# Interface replacements in an antibody Fv against a CENP-V/GFA domain-containing protein

Target, a CENP-V/GFA domain-containing protein from leotiomyceta (possibly a single domain of it): MVLNGSCMCGKVKYQADADPAVKAMCHCQNCQKFSGSAFTTNFILPRSAFKLLSEKLGILGAPKHGEYTADSWFTYRAYFCGDCGSSLYGEPDSMPQMMSIKAGTLNNGAAQLTEGKIDAEAFVKRRVAYLKPIDGATQVEGMIQL

Starting Fv: VH: QVQLQESGPGLVKPSETLSLTCTVSGFTEKVFQDHWVRQAPGKGLEWLGVIYSTGLPVYNTPFTSRLTISVDTSKNQFSLKLSSVTAADTAVYYCARAGLLPEEHWGQGTLVTVSS VL: EIVLTQSPDFQSVTPKEKVTITCRASQSIGRFLHWYQQKPDQSPKLLIKHASELMSGIPSRFSGSGSGTDFTLTINSLEAEDAATYYCQQTYFFPFTFGQGTKLEIK

Predicted structure:
Amino acid sequence: MVLNGSCMCGKVKYQADADPAVKAMCHCQNCQKFSGSAFTTNFILPRSAFKLLSEKLGILGAPKHGEYTADSWFTYRAYFCGDCGSSLYGEPDSMPQMMSIKAGTLNNGAAQLTEGKIDAEAFVKRRVAYLKPIDGATQVEGMIQL
Amino acid sequence: QVQLQESGPGLVKPSETLSLTCTVSGFTEKVFQDHWVRQAPGKGLEWLGVIYSTGLPVYNTPFTSRLTISVDTSKNQFSLKLSSVTAADTAVYYCARAGLLPEEHWGQGTLVTVSS
Amino acid sequence: EIVLTQSPDFQSVTPKEKVTITCRASQSIGRFLHWYQQKPDQSPKLLIKHASELMSGIPSRFSGSGSGTDFTLTINSLEAEDAATYYCQQTYFFPFTFGQGTKLEIK
């Protein structure tokens, strides 16, 4: 299946020509800060299936990124639109063959989130108290392994 | 406990299709990845590919035109088909499964001989 | 494709001695290097994940170190049961690859 996504302003667009290998929520502190929310929702798939689309010259068609080191030795590159701030995807060095798409940036993301099951929740001891574990999702204390 | 068992013909003629099934028992995670690895007699390990529980396969480059890996989650089985085999495909074939946790589970291996 | 080169190919060792096996990657793979043990007529067994993470049930005489391109498996006091072939594996990029193997024998 082909997944299409974009930032809020439309200047950064991407495609992924694969079904996700894993759909996961992550409750780690870095994901809370990156999203400005209680968690991120991630569609994880091979980097080889991911393509960044650019319609304009210069930085207007390309995302910016930040980099941080998680507790488990691994660097994460978090990509966002420099114009509108949308958090789009990441390159987790804990899964260097994989891309982590932020599910909320998918076109038709509501349908994908509504009908899809969450396969796993990572860093579950950091889940905020107003959330319940997702039924049927594997509960992982740390980072998921792929 | 978790057990994996390869099954299929031990002898395959050149140019035909090698077909193996791995049957998994005792595994309870819903998300997993299934690998095929082979080892020619007296040689090292060669990774053939993986299939995720979602049905997504990734193949080693030389095999992309000949290899199909499939998974049947309802039967807890996954399979390998390798077409147009030659003597170079003679090997012990291993299946392996991992979930989202670090443990791996391997089958005992099955020798497949490609010979007239 | 990432090539892993192990050294040595073969080593004959005395019990209770320290053994060191190296694995060099053709490009940086971070810490995505894993060590397997394979005894004759058996499937591979994962010993160490992510360069240095010892798997449950593996004796503490096994240890791993390294990052980037150079990695080491160490057996601090070799036991007779450690006679086997050892493989490194990378999982940084597809396709996953193994080193050519290091065979350890007991003198």

Numbering runs sequentially along each chain, and binder residues are marked VH or VL. All structures and binding outcomes here were computed rather than measured in experiments.

The site combined target strands, bearing Ala21, Pro46, Met98 and Thr138, with several loops. In the predicted starting complex, CDR-H2 lay against target Pro20, Ala21, Pro46, Met98 and Leu146, while CDR-H1 met Asp119 and CDR-H3 reached Thr138 and Ile144. VL covered target Trp73 and the loop from Asp93 to Gln97.

## VH Val31Asn/VL Tyr92Leu

VH Val31Asn/VL Tyr92Leu ranked far lower than the start. VH Val31 in CDR-H1 had rested against target Asp119, and VL Tyr92 in CDR-L3 against target Pro96. The candidate could not be placed reliably, and the effects of its two replacements could not be separated.

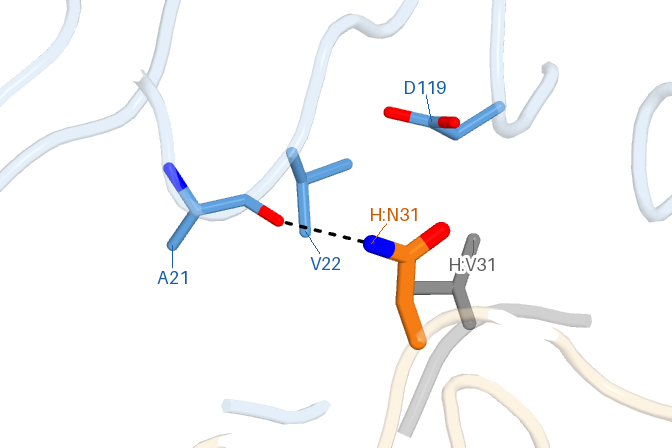
VH Val31Asn beside target Ala21, Val22 and Asp119, with the old side chain gray, the new one orange and target residues blue. In every panel, a dashed line is a polar contact in that particular model; the text goes by what most predictions agree on, which may be fewer bonds.

## VH Val31Ile

VH Val31Ile was disfavored by the calculation relative to the start. Valine had contacted target Asp119, but isoleucine yielded no trustworthy complex. Since it adds only a methylene, space here may be tight.

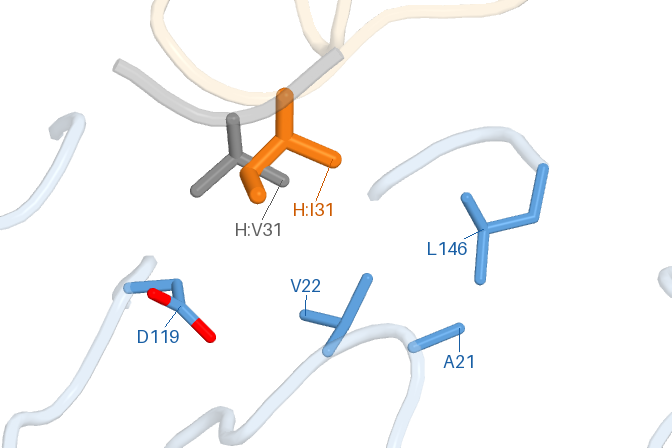
VH Val31Ile with target Ala21, Val22, Asp119 and Leu146.

## VL Phe32Ile

VL Phe32Ile ranked far higher than the start and was carried forward. In CDR-L1, phenylalanine had touched target Asp93, Ser94 and Pro96. Isoleucine kept the latter two and exchanged Asp93 for Phe74, suggesting that a compact aliphatic group fitted better between the target's nonpolar rings.

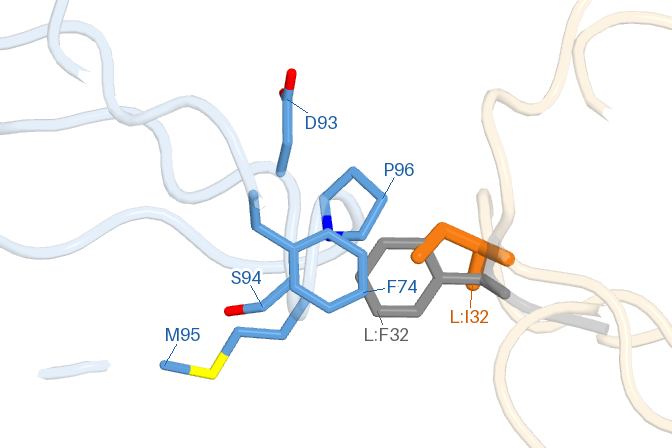
VL Phe32Ile among target Phe74, Asp93, Ser94 and Pro96.

## VL Tyr92Val

By the score, VL Tyr92Val was inferior to the best design so far. Valine still met target Pro96, but the backbone hydrogen bond to target Gln97 disappeared. The Fv shifted and several VH contacts changed, so the tyrosine ring may have helped set the binding orientation.

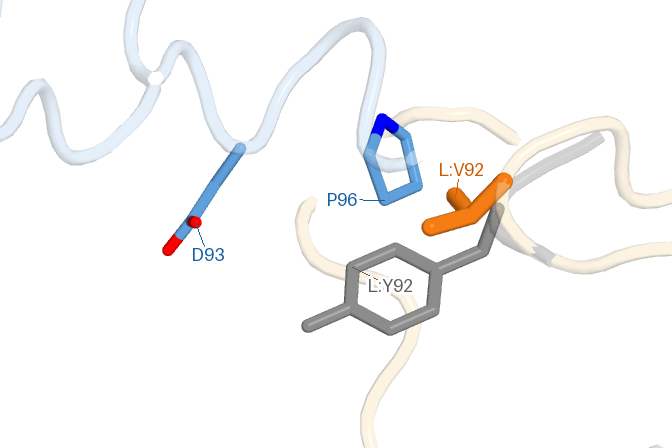
VL Tyr92Val near target Asp93 and Pro96, with the old binder superimposed on the new pose.

## VH Tyr52Phe/Gly99Asp

VH Tyr52Phe/Gly99Asp was predicted to be neutral and was not kept. In CDR-H2, phenylalanine retained target Ala21 and Met98 and added Leu146. VH position 99 in CDR-H3 only grazed target Gln145 either way, while VH Leu100 left target Thr138. The tyrosine hydroxyl seemed dispensable, unless the replacements offset each other.

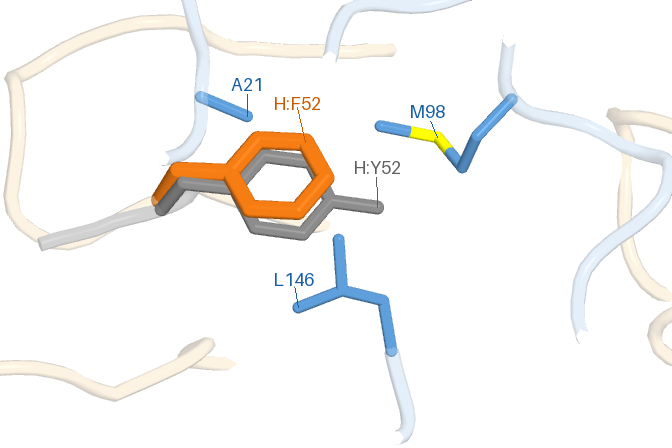
VH Tyr52Phe with target Ala21, Met98 and Leu146.

## VH Tyr52Trp

The calculation strongly disfavored VH Tyr52Trp. Like tyrosine, tryptophan lay against target Ala21 and Met98. Elsewhere, VH Leu100 lost target Thr138 and VL Lys49 gained a hydrogen bond to target Gln145. The indole may have been too bulky, although the contacts did not explain so large a drop.

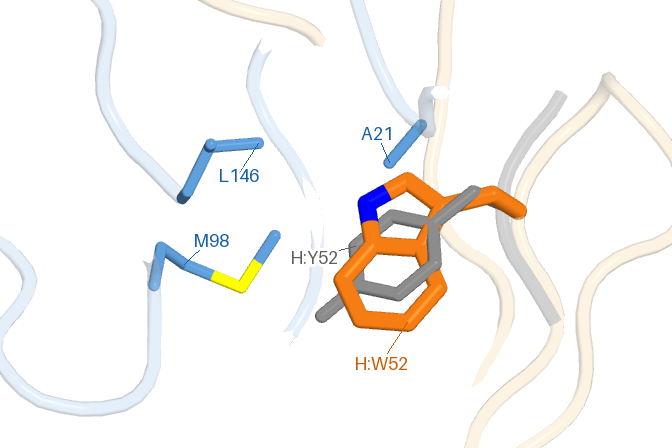
VH Tyr52Trp beside target Ala21, Met98 and Leu146.

## VL His50Arg/Phe94Asn

VL His50Arg/Phe94Asn ranked lower than the best design so far. In CDR-L2, arginine kept histidine's contact with target Phe74 and also reached Gln145. In CDR-L3, phenylalanine had covered target Gln97 and Met98, whereas asparagine merely brushed Gln97. Losing that aromatic surface may have outweighed any gain, but neither replacement was tested alone.

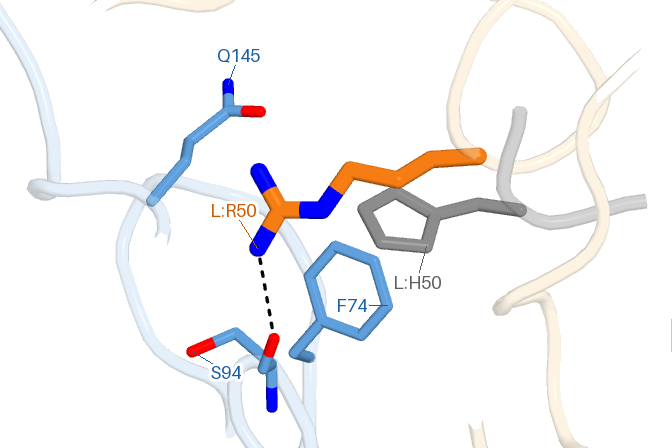
VL His50Arg with target Phe74, Ser94 and Gln145.

## VH Thr54Val/VL Glu53Phe

VH Thr54Val/VL Glu53Phe was predicted to be deleterious. In CDR-H2, valine stayed against target Ala21 but, lacking a hydroxyl, lost threonine's hydrogen bond to the target Pro20 backbone. In CDR-L2, glutamate had skimmed target Trp73 and Phe74, while phenylalanine found no stable partner. The missing bond was a plausible cause, though not isolated.

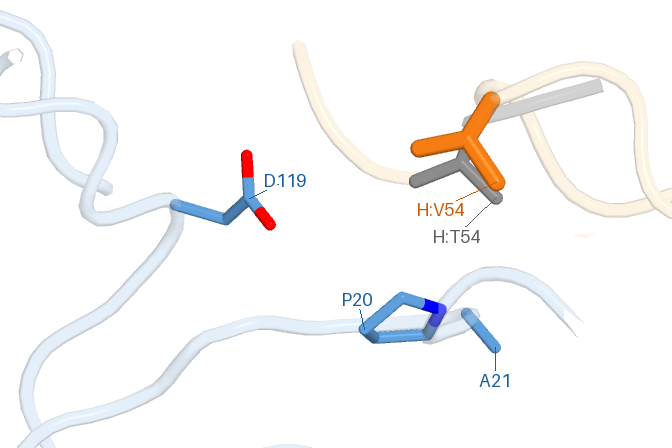
VH Thr54Val near target Pro20, Ala21 and Asp119.

## VL Arg31Lys

VL Arg31Lys ranked about level with the best design so far and was not adopted. Arginine in CDR-L1 had lain against target Trp73 and Phe74, whereas lysine hardly reached Phe74. That packing apparently contributed little, at least with the positive charge preserved.

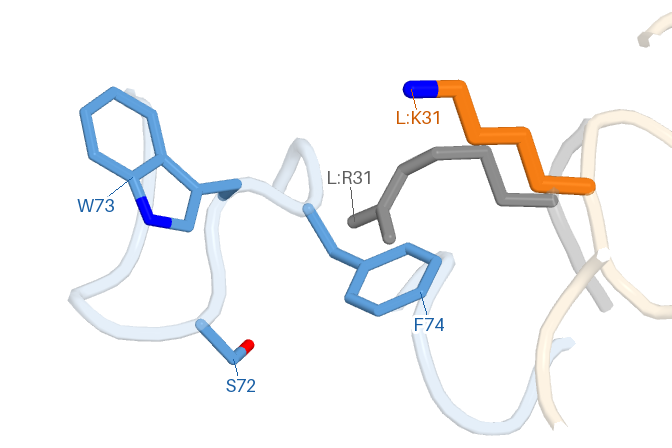
VL Arg31Lys beside target Ser72, Trp73 and Phe74.

## VH Tyr52Ala/VL Glu53Asp

The candidate with VH Tyr52Ala/VL Glu53Asp was far inferior by the score. No dependable binding geometry emerged. Removing the ring from target Ala21 and Met98 seemed the likelier cause, since VL Glu53 had made only marginal contact with target Trp73 and Phe74.

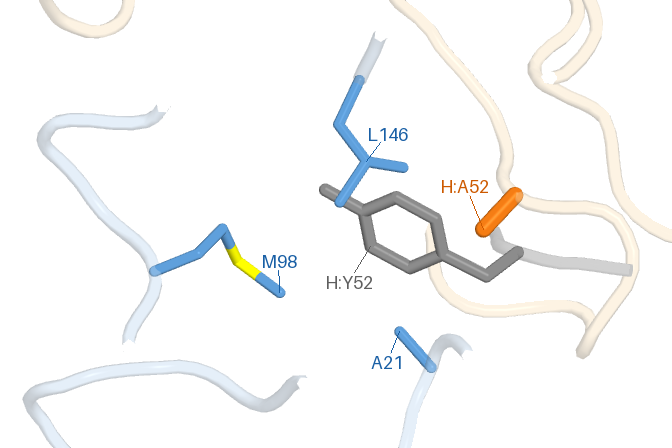
VH Tyr52Ala with target Ala21, Met98 and Leu146.

## VH Tyr52Ile/Val58Gln

VH Tyr52Ile/Val58Gln ranked far lower. Isoleucine held target Ala21 but lost Met98, and glutamine, also in CDR-H2, gave up valine's faint contact with target Pro46. Contacts rearranged in both chains. A branched side chain may lack the reach of a ring here, though the second replacement could share responsibility.

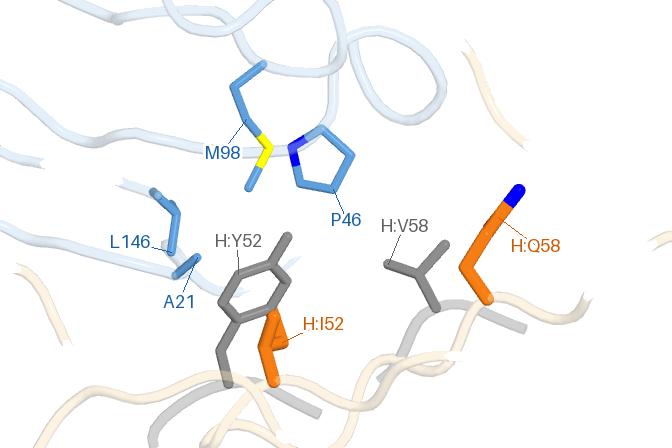
VH Tyr52Ile/Val58Gln among target Ala21, Pro46, Met98 and Leu146.

## VL Ile32Tyr

A strongly deleterious effect was predicted for VL Ile32Tyr. Isoleucine had nestled among target Phe74, Ser94 and Pro96, and with tyrosine the placement of the Fv became uncertain. Together with the starting phenylalanine, this suggested that aromatic rings fitted the spot poorly.

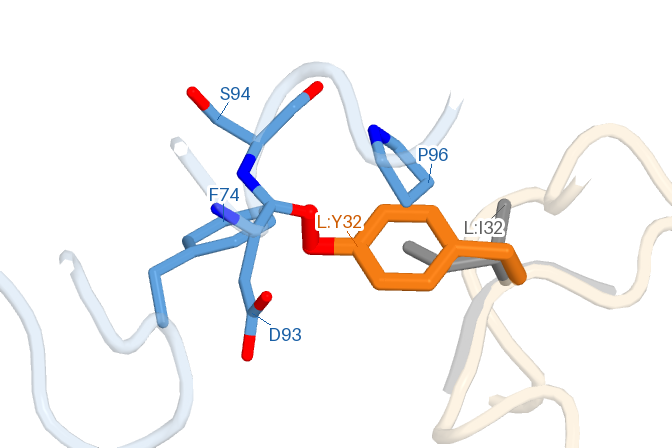
VL Ile32Tyr with target Phe74, Asp93, Ser94 and Pro96.

## VH Pro102Leu

VH Pro102Leu was strongly favored by the calculation and joined VL Phe32Ile in the best design so far. Proline in CDR-H3 had scarcely reached target Gln145. Leucine packed against both Gln145 and Leu146, and framework residue VL Lys49 gained a hydrogen bond to target Gln145. Longer nonpolar reach probably helped, perhaps along with a less constrained backbone.

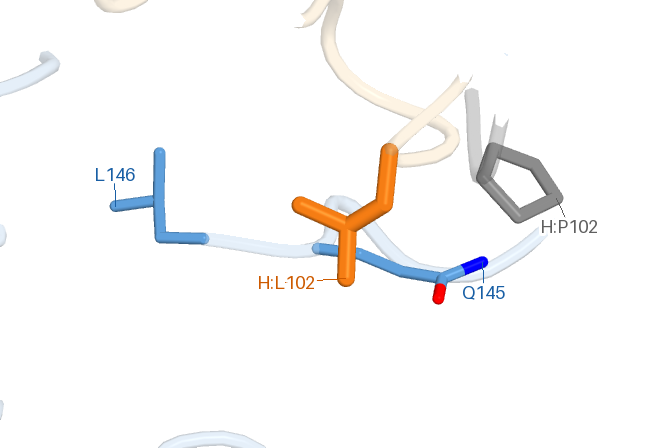
VH Pro102Leu beside target Gln145 and Leu146.

## VH Gln33Tyr/Tyr52Trp

VH Gln33Tyr/Tyr52Trp ranked far lower than the best design so far. In CDR-H1, tyrosine leaned on target Leu146, where glutamine had only skirted Gln145 and Leu146. Tryptophan kept target Ala21 and Met98, but both it and VH Leu102 lost target Leu146. The backbone hydrogen bond between VH Leu100 and target Gln145 also broke. The result was consistent with the earlier penalty for tryptophan alone.

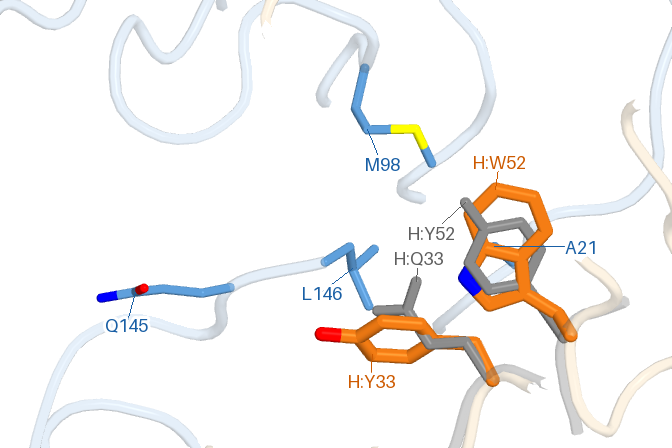
VH Gln33Tyr/Tyr52Trp with target Ala21, Met98, Gln145 and Leu146.

## VH Val31Asp/Leu100Gln

The score rated VH Val31Asp/Leu100Gln far inferior. Aspartate remained against target Asp119, potentially bringing like charges together. In CDR-H3, glutamine kept target Thr138 and Val140 and hydrogen-bonded to the Gln145 backbone, but lost leucine's contact with Ile144. The Fv moved, separating VH Tyr52 from target Met98 and VH Leu102 from target Gln145 and Leu146. Repulsion, reduced hydrophobic packing or both could have been responsible.

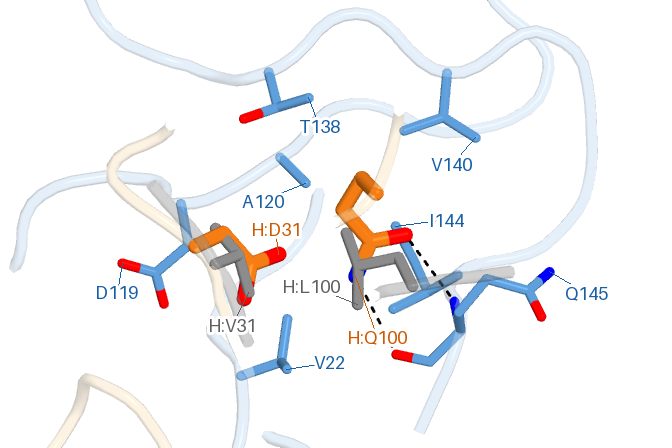
VH Val31Asp/Leu100Gln among target Asp119, Thr138, Val140, Ile144 and Gln145.

## VL Phe93Arg

VL Phe93Arg was predicted to be neutral and was set aside. Phenylalanine in CDR-L3 had made only glancing contact with target Gln97. Arginine hydrogen-bonded to the target Pro96 backbone and lay against target Arg47, where repulsion between positive charges may have cancelled the gain.

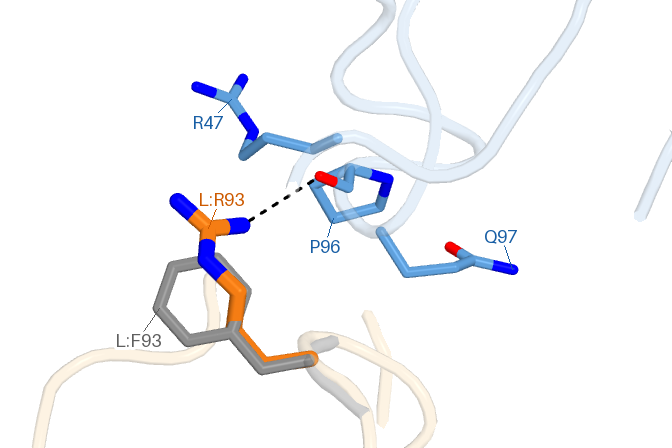
VL Phe93Arg near target Arg47, Pro96 and Gln97.

## VH Thr54Ser/VL Phe93Glu

VH Thr54Ser/VL Phe93Glu was superior by the score and was retained. Serine preserved the hydrogen bond to the target Pro20 backbone and the packing against Ala21, but lost threonine's bond to the Ala21 backbone. Glutamate, like phenylalanine, only brushed target Gln97. These contacts did not explain the gain, and neither replacement could be credited alone.

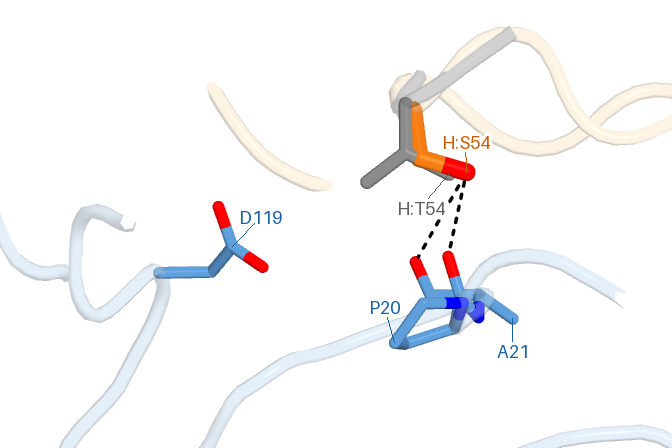
VH Thr54Ser with target Pro20, Ala21 and Asp119.

## VH Thr54Ser/Pro102Leu with VL Phe32Ile/Phe93Glu

Best design overall: VH: QVQLQESGPGLVKPSETLSLTCTVSGFTEKVFQDHWVRQAPGKGLEWLGVIYSSGLPVYNTPFTSRLTISVDTSKNQFSLKLSSVTAADTAVYYCARAGLLLEEHWGQGTLVTVSS VL: EIVLTQSPDFQSVTPKEKVTITCRASQSIGRILHWYQQKPDQSPKLLIKHASELMSGIPSRFSGSGSGTDFTLTINSLEAEDAATYYCQQTYEFPFTFGQGTKLEIK

With these four replacements, the design ranked far higher than the start, and its interface was predicted with confidence.

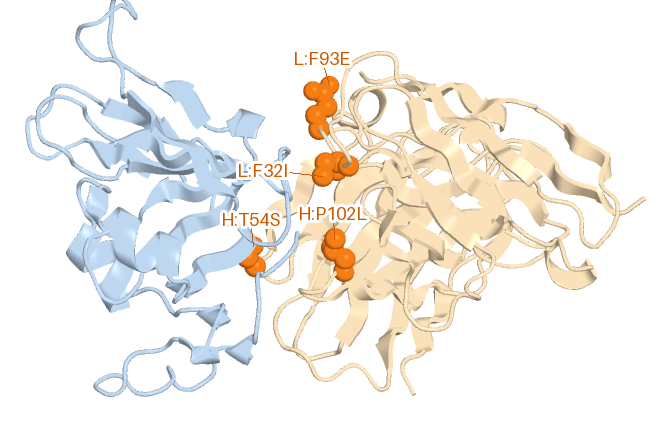
The whole final complex, with the target pale blue, the binder pale orange and side chains that differ from the start as orange spheres.

## What the target wants from a binder

The predictions most clearly favored aliphatic side chains at two positions: VL Ile32 between target Phe74 and Pro96, and VH Leu102 against target Gln145 and Leu146. They also favored tyrosine, or probably phenylalanine, at VH 52 over target Ala21 and Met98, tyrosine at VL 92 beside target Pro96, and valine at VH 31 beside target Asp119.

Paired replacements gave more tentative support to a small hydroxyl side chain at VH 54 for the target Pro20 backbone, leucine at VH 100 against target Ile144, and phenylalanine at VL 94 against target Gln97 and Met98. VL 31 tolerated lysine, and VL 93 accepted either charge.

The calculation disfavored aromatic rings at VL 32, tryptophan at VH 52, isoleucine at VH 31 and valine at VL 92. Candidates that removed the ring at VH 52, or made VH 31 or VH 100 polar, also ranked far lower. Extra bulk or a new hydrogen bond was no guarantee of stronger predicted binding.